Redesigning an Antibody Fv Against a Thermonuclease Family Protein

The target is a thermonuclease family protein from Spirabiliibacterium, and the sequence shown may be one domain of it. Thermonucleases are enzymes that cut nucleic acids. The binder is an antibody Fv, a VH and a VL domain that meet a target mainly through their CDR loops (H1 to H3 in VH, L1 to L3 in VL). Residues are numbered sequentially along each chain as shown.

Target: MSPFVVYKSAHWRLLWLLTALCLTTHPSILAKSTSKRQPEVMVQHCFVSHVIDGDTFICHFSQENEQRVRLIDIDSPERKQPFYHTARKALSAMVEKQIVLLHIYGTDKYHRLLSRVYNTDGKDVNFTMITQGLAWVYHYSDNALYKQAEQHARREKRGLWQDSSSIDPYDYRKQQKKQK

Starting design, VH then VL: VH: DVQLQESGPSLVKPSQTLSLTCSVTGDSEENPHASWIRKFPGNRLEYMGYVSQDGVQSYNPSLKSRISITRDTSKNQYYLDLNSVTTEDTATYYCANLPFKYWGQGTLVTVSA VL: DIVLTQSPATLSVTPGNSVSLSCRASQSLFFFLHWYQQKSHESPRLLIKYPKPNTSGIPSRFSGSGSGTDFTLSINSVETEDFGMYFCQQLEGDPFTFGGGTKLEIK

Predicted complex (target, then binder):
Amino acid sequence: MSPFVVYKSAHWRLLWLLTALCLTTHPSILAKSTSKRQPEVMVQHCFVSHVIDGDTFICHFSQENEQRVRLIDIDSPERKQPFYHTARKALSAMVEKQIVLLHIYGTDKYHRLLSRVYNTDGKDVNFTMITQGLAWVYHYSDNALYKQAEQHARREKRGLWQDSSSIDPYDYRKQQKKQK
Amino acid sequence: DVQLQESGPSLVKPSQTLSLTCSVTGDSEENPHASWIRKFPGNRLEYMGYVSQDGVQSYNPSLKSRISITRDTSKNQYYLDLNSVTTEDTATYYCANLPFKYWGQGTLVTVSA
Amino acid sequence: DIVLTQSPATLSVTPGNSVSLSCRASQSLFFFLHWYQQKSHESPRLLIKYPKPNTSGIPSRFSGSGSGTDFTLSINSVETEDFGMYFCQQLEGDPFTFGGGTKLEIK
């Protein structure tokens, strides 16, 4: 006799109905019981229509819903810095005209979705920009994996790290503001 | 390329915890995410959830009260724990990356007294 | 949860003929949908991801069409190795649910 019985017994369905009803009437109960106070990360697919620069692109969640996405934990060269076009082209080659998966951590003051981006093979695009020497780890990031990858890219003199005078975009932006 | 392989017990008793391991080999610079999918007798597939390289956990709401998916980055392994199993949890269990391009071979788990 | 309804449940075809398999969604997916083939005793194999063209190593006789709520997998000139189960999966929203499958079998 097959150990699998398809009936999804009345007890199983009843438990589901009660659980669903509780979630409908008191959704906060399950949220509080999930424990660790981690920020809720949204998981969404989107279609990349256009890459703006080495850490920003436009993504479509539907025909009428497009959003700007910012690669979290990294900082690519600014428009007037060396490697700006190289970083943009590298990001475009990885994501442009493709579906990506976003882990969305929030939005910034410019209404961009702060995200870790995964390509169609499941590779971390943010991480790849770092390993190829095309971005810095963002100034306020505490991402240990990305910091290790940057140190390795620096030792291998990849991309940006071929030039010993490369300026972190964070510091570059501060210098530009002071000069104004 | 990435290669995934499931391992664990093939027989579990009702009310116990089903524990499976997904071992990942391949590209050493980037660990893939692992998702768990199961196929019931009768060819119904159910997405169970995943855990990402950056520690994001996402679970099917139907399983949320009894599922835990975790990882050990040093071993490049991912784990499924499904508590309080019943005979309705008898299925072939697969691990796959996200977005489901690479799949393990699957492992049949029978829940029986 | 987004429900995917696949039809027909079983499709009998003589090798050499062409077939179309349907996947309908309970809400718009845009084009966030995958098609898989699963032969007996094998793992699912990704065939089609939208919008196009997708998968190296997949015979050109497989193609996908549709968007929104209605998606079609077409197999031109079915070969004997094509018999098995076919599943669609939506990637619009978590949980990433599957359709019930279509069995393609020899007539």

The site is a patch of strands with loops around it. Its middle is largely greasy or aromatic: V43, F47, F61, I99 and L101, interspersed with the polar H45, H60 and H103. To one side lie R116 and Y118, and a nearby loop carries D121, K123 and D124. The starting VH set D54 against R116 and K101 against D121, while VL laid F30, F31 and F32 over the strands. Both the structures and the outcomes described here are computed, not measured: a model built each interface, and binding was predicted by scoring it.

1. The first variant joined three swaps to the starting design: VH P99->R in CDR-H3, VL L91->N in CDR-L3 and VL F96->H, also in CDR-L3. P99 had packed against the target's T120. L91 had packed on the target's H45 and bonded to it through its own backbone, and F96 had rested on the same histidine. The variant was a far poorer predicted binder, so the starting design was kept. R99 did gain a hydrogen bond to the backbone of the target's N119, but N91 lost its backbone bond, H96 hardly reached H45, and the VH K101 salt bridge with D121 disappeared. Probably the smaller, more polar VL side chains covered H45 less well, though the three swaps cannot be separated.

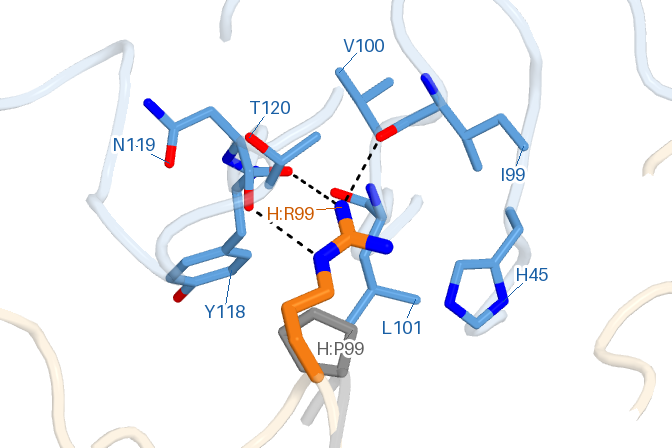
VH P99->R, with the old side chain in gray, the new one in orange and target residues, including N119 and T120, in blue; the old binder is laid onto the new pose. The close-ups each come from a single predicted structure, whose polar contacts are dashed; the text follows the consensus of the predictions, so the two can differ.

2. Next came a single swap in CDR-L1, VL F31->Y, which adds a hydroxyl to a ring that had packed on the target's F47 and I99. By the model, this variant was less likely to bind, and the starting design remained the best design so far. Y31 kept F47 but lost I99, and the binder shifted, costing VH D54 its packing on R116 and VL P51 its contact with F47. The added polar group may have suited this greasy spot poorly.

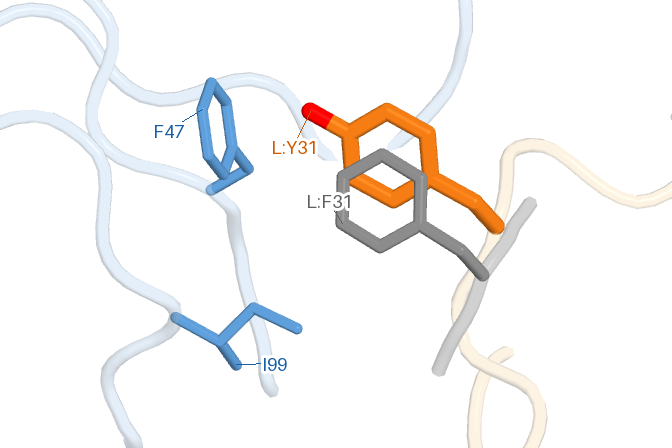
VL F31->Y beside the target's F47 and I99.

3. Three VH swaps were then combined: S52->I in CDR-H2, with L98->F and K101->R in CDR-H3. S52 had only grazed the target's H103, L98 had packed on L101, and K101 had formed a salt bridge with D121. The result was a poorer predicted binder and was not carried forward. The new side chains nevertheless did what their chemistry suggests: I52 packed on H103, F98 stayed on L101, and R101 held the salt bridge. The losses lay elsewhere, in D54's packing on R116 and V56's on V41, and the contacts do not show which swap was responsible.

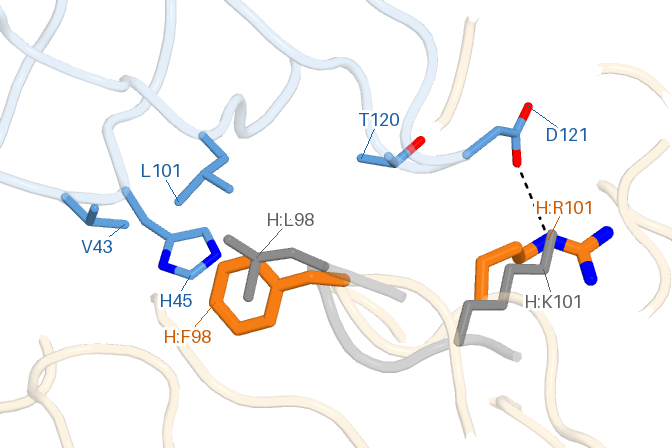
VH L98->F and K101->R, with the target's L101 and D121 among the residues drawn.

4. Position 31 of VL was revisited with F31->K, which puts a charged, flexible chain where the phenylalanine had touched the target's F47 and I99. Predicted binding was essentially unchanged, and the best design so far stayed in place. K31 still packed on F47 but lost I99, just as Y31 had. The contacts therefore do not explain why lysine was tolerated and tyrosine was not.

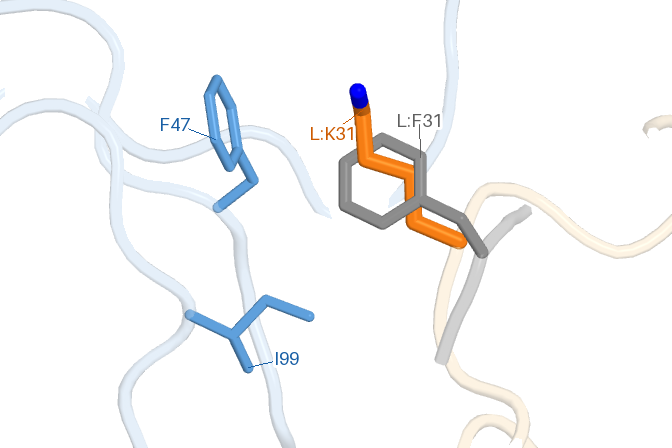
VL F31->K beside the target's F47 and I99.

5. In CDR-L2, VL Y50->F removed a hydroxyl from a residue that only brushed the target's I99. The model saw no real difference in binding, and the starting design was kept. F50 sat much as Y50 had. Nearby, VL K49 gained a hydrogen bond to the target's T120, while VH E30 lost K123 and VH D54 lost its packing on R116. A hydroxyl with no partner on the target would be expected to matter little.

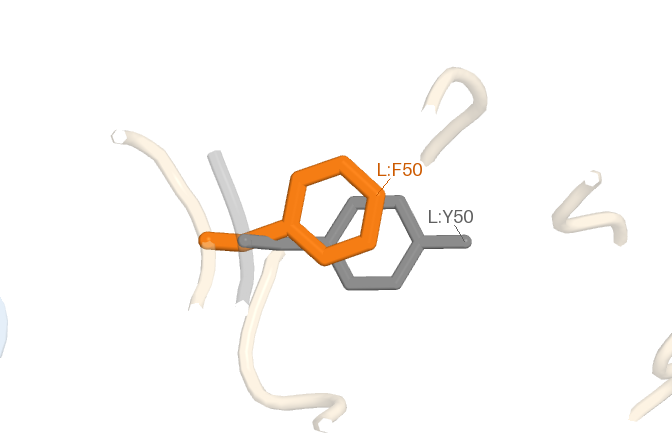
VL Y50->F, with no target residue close enough to be drawn.

6. This variant combined VH D54->S in CDR-H2, VL F30->Y in CDR-L1 and VL L91->W in CDR-L3. D54 had paired with the target's R116 and hydrogen-bonded to H103 and Y105, F30 had packed on H60, S62 and Q63, and L91 had held H45. It was a far poorer predicted binder, and the best design so far was unchanged. The model did not settle on a trustworthy placement, so there are no new contacts to interpret. Serine has no charge to offer R116, which may be part of the reason, but the swaps were made together.

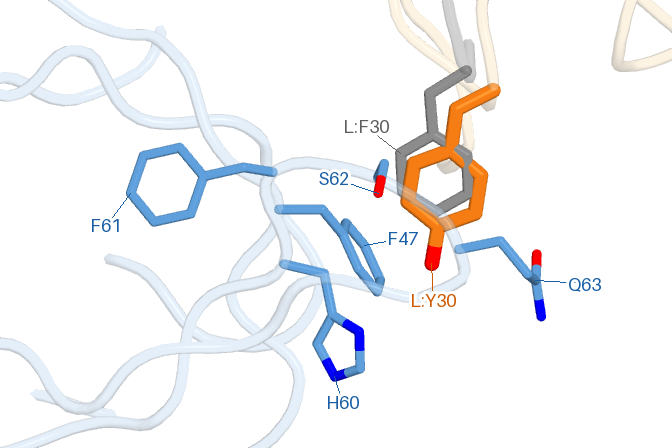
VL F30->Y near the target's H60, S62 and Q63.

7. Three more swaps came together: VH Y50->W in CDR-H2, and VL F30->V and F32->L in CDR-L1. Y50 had packed on the target's V43 and H103 and hydrogen-bonded to H103. F30 had covered H60, S62 and Q63, and F32 had covered H45, C46, F61 and I99. By the model, the variant was much less likely to bind, and it was dropped. Again no reliable placement emerged. Two aromatic rings had given way to smaller side chains, which could have thinned the cover over the strands, but no single swap can be blamed.

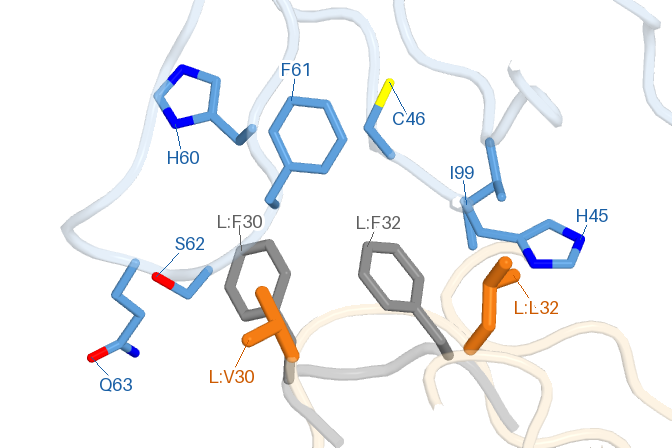
VL F32->L and F30->V, laid onto the earlier design's pose, near the target's H45, H60 and I99.

8. A lone swap in CDR-H3, VH L98->Y, replaced a leucine that had packed on the target's L101. This was a better predicted binder and became the best design so far. Y98 kept L101, added packing on H45 and G122, and formed a hydrogen bond to H45. The binder shifted, VL K49 gained a bond to the backbone of T120, and the K101 salt bridge with D121 was lost. Tyrosine probably suits this spot because its ring can cover greasy surface while its hydroxyl meets the polar histidine.

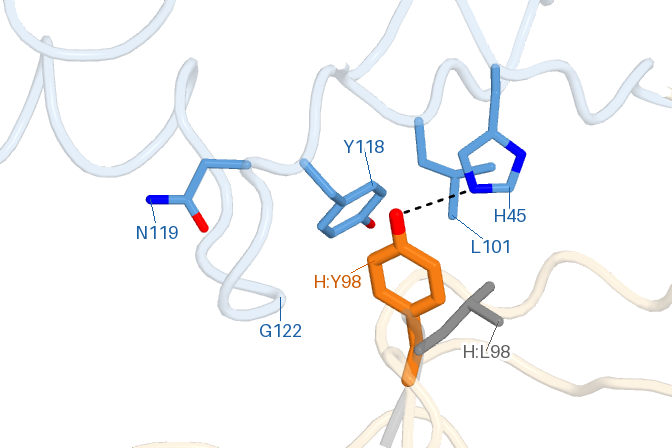
VH L98->Y beside the target's H45, L101 and G122.

9. On that new background, VH V56->I in CDR-H2 was joined by VL F32->L and VL Y50->R. V56 had packed on the target's V41 and H103, F32 on H45, C46 and I99, and Y50 now on I99. The variant was a poorer predicted binder, and the L98->Y design was retained. I56 reached Y105 as well, but L32 lost C46, R50 barely met I99, and VH D54 lost several contacts, including its hydrogen bonds to H103 and Y118. A charged arginine beside greasy I99 is a plausible weakness, though not an isolated one.

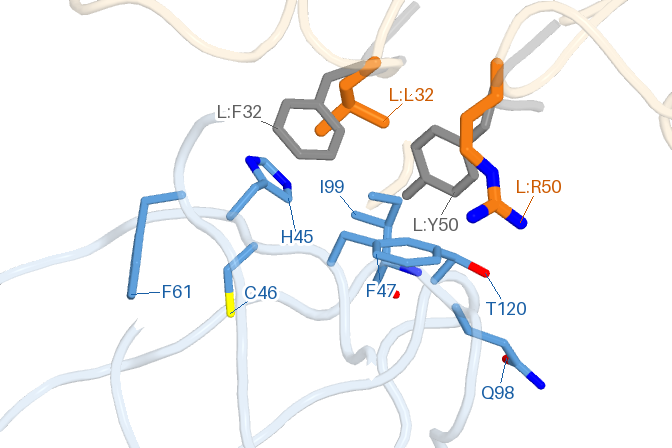
VL F32->L and Y50->R near the target's H45, C46 and I99.

10. Here VH D54->N was combined with VH P99->M and VL Y50->E. D54 had formed a salt bridge with the target's R116 and hydrogen bonds to H103, Y105 and Y118, P99 had packed on D121, and Y50 on I99. Predicted binding was far poorer, and the best design so far stood. N54 only skimmed Y105, R116 and Y118, E50 scarcely touched I99, and M99 moved onto H45 and T120. Asparagine is close to aspartate in size but lacks its charge, so losing the attraction to R116 is a likely contributor.

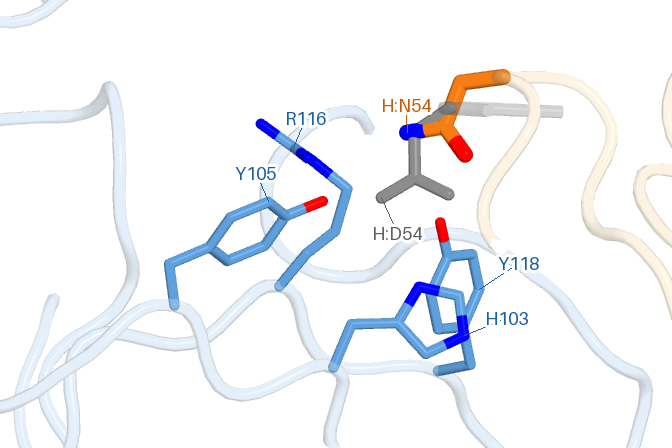
VH D54->N near the target's H103, Y105, R116 and Y118.

11. VH Y98->F took away only the hydroxyl of the tyrosine that had hydrogen-bonded to the target's H45 and packed on H45, L101 and G122. The variant was much less likely to bind, by the model, so Y98 was kept. F98 still packed on H45 and L101, but the hydrogen bond was gone, and VH D54 lost its bonds to H103 and Y105. Because this was a single swap, the hydroxyl itself appears to matter, probably through its bond to H45.

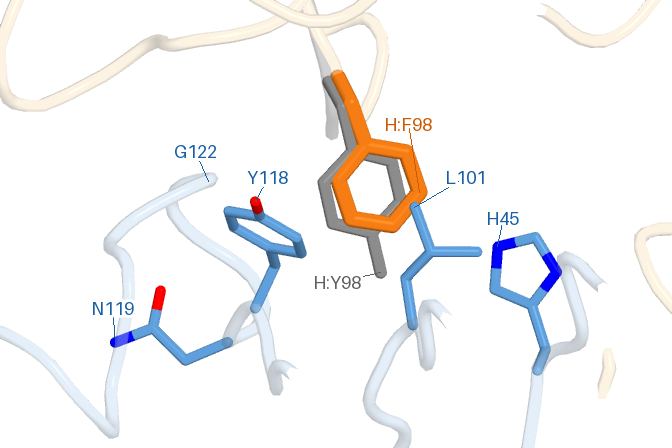
VH Y98->F near the target's H45, L101 and G122, with the old binder laid onto the new pose.

12. In CDR-L3, VL E92->Y replaced an acidic residue that had packed on the target's P3. Predicted binding stayed about level, and the best design so far was not replaced. Y92 left P3 and came only loosely near F61 and S62, while VL F31 regained F47 and I99. These small losses and gains may have offset each other.

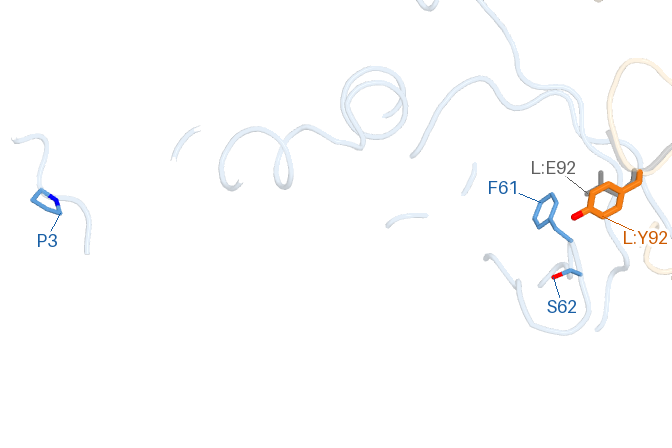
VL E92->Y near the target's P3, F61 and S62.

13. Three VH swaps followed: P32->G and H33->P in CDR-H1, and Q57->L in CDR-H2. H33 had packed on the target's Y118, while P32 and Q57 had no steady contact. The variant was a better predicted binder and became the best design so far. P33 packed on L101 as well as Y118, G32 came near Y118 and G122, and L57 still touched nothing steadily. VH D27 and E29 also gained salt bridges with K123, an attraction of opposite charges that may have helped. The share owed to each swap is unknown.

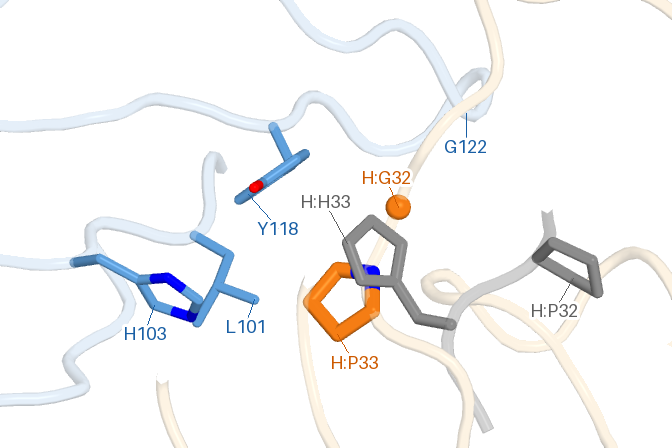
VH H33->P and P32->G near the target's L101, Y118 and G122.

14. The next variant carried VH S52->K and D54->P in CDR-H2 with VH P99->D in CDR-H3. S52 had lightly touched the target's H103 and Y118, D54 had held R116, H103, Y105 and Y118, and P99 had packed on T120 and G122. It was a far poorer predicted binder and was set aside. With no dependable placement, its contacts cannot be read. Proline can supply neither the charge nor the side-chain hydrogen bonds of D54, a probable part of the loss.

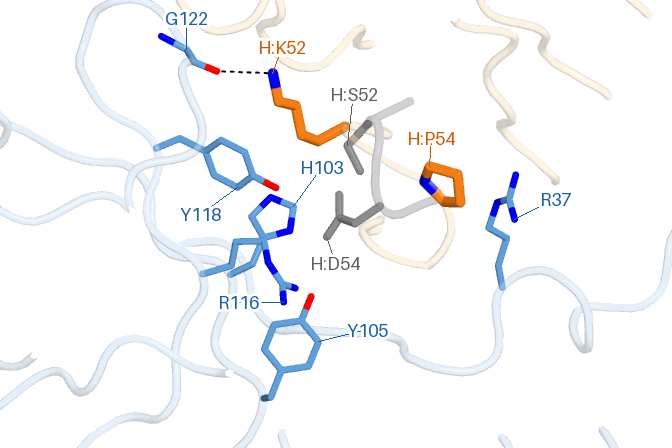
VH D54->P and S52->K near the target's H103, R116 and Y118.

15. VH N31->I in CDR-H1 was then tried with S52->D and V56->L in CDR-H2. N31 had packed on the target's D124, S52 had grazed H103 and Y118, and V56 had packed on V41 and H103. Predicted binding fell far below that of the best design so far, which was kept. D52 gained a hydrogen bond to H103 and L56 spread onto Q38, yet I31 lost its contact and the D27 and E29 salt bridges with K123 vanished. Greasy isoleucine offers little to acidic D124, but the contacts do not fully account for so large a drop.

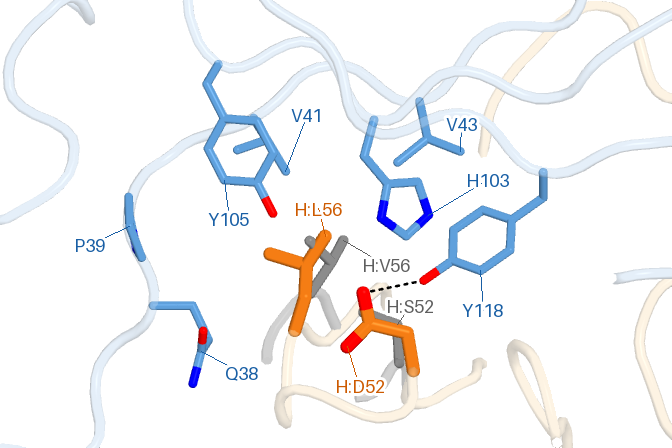
VH V56->L and S52->D near the target's V41, H103 and Y118.

16. Another variant brought together VH Q53->S and S58->L in CDR-H2 with VL P51->T in CDR-L2. Q53 and S58 had lacked steady contacts, whereas P51 had packed on the target's F47 and I99. This was a better predicted binder and was carried forward. S53 hydrogen-bonded to Y118 and L58 packed on V43, a good match of greasy surfaces, while T51 touched nothing steadily. VL Y50 packed on H45 and I99, even though the salt bridges to K123 were lost. The new VH contacts probably outweighed those given up, but the swaps were not tested apart.

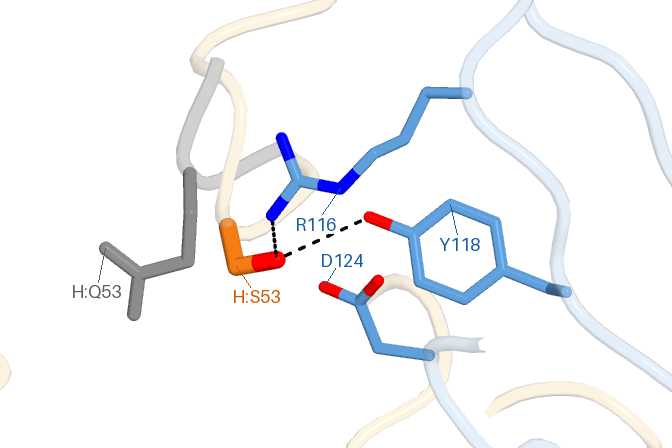
VH Q53->S near the target's R116, Y118 and D124.

That last variant was the best design overall, and a far better predicted binder than the starting design. It carries VH P32->G, H33->P, Q53->S, Q57->L, S58->L and L98->Y, plus VL P51->T.

Final design, VH then VL: VH: DVQLQESGPSLVKPSQTLSLTCSVTGDSEENGPASWIRKFPGNRLEYMGYVSSDGVLLYNPSLKSRISITRDTSKNQYYLDLNSVTTEDTATYYCANYPFKYWGQGTLVTVSA VL: DIVLTQSPATLSVTPGNSVSLSCRASQSLFFFLHWYQQKSHESPRLLIKYTKPNTSGIPSRFSGSGSGTDFTLSINSVETEDFGMYFCQQLEGDPFTFGGGTKLEIK

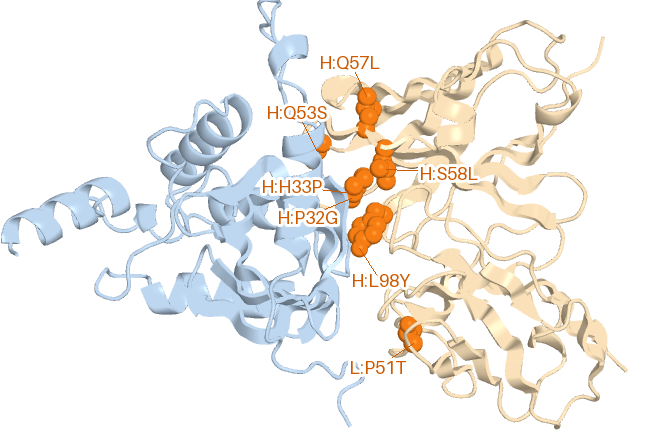
The whole final complex, with the target in pale blue, the binder in pale orange and the side chains that differ from the start as orange spheres.

What this target wants from a binder, as far as the predictions show, is an aromatic and greasy surface over its strands, with a few well-placed polar groups. The clearest lesson is at VH 98: tyrosine was favored over both leucine and phenylalanine in single swaps, so this position wants a ring with a hydroxyl that can reach the target's H45.

At VH 54 the predictions favor keeping aspartate, which faces R116, H103, Y105 and Y118. Serine, asparagine and proline all accompanied large losses, though always alongside other swaps. Packing on R116 alone is not decisive, since two variants lost it with no real change in prediction. Around it, the favored design has a small polar serine at VH 53 facing Y118, valine at VH 56 against V41 and H103, and leucine at VH 58 against V43. In CDR-H1 it has glycine and proline at VH 32 and 33. These gains came in groups, so each residue's share is uncertain.

In VL, F30, F32, L91 and F96 are best left as they are: they cover H45 and its neighbors, and every variant that changed them did worse, though never through a single swap. VL 50 accepted phenylalanine for tyrosine, while charged replacements appeared only in poorer combinations. VL 31 tolerated lysine but not tyrosine, and VL 92 tolerated tyrosine, so neither supports a simple rule.

What to avoid, then, is removing the hydroxyl at VH 98, giving up the charge at VH 54, or trimming the greasy VL surface over H45. A new contact is no guarantee either: several variants gained hydrogen bonds or packing and were still predicted to bind less well.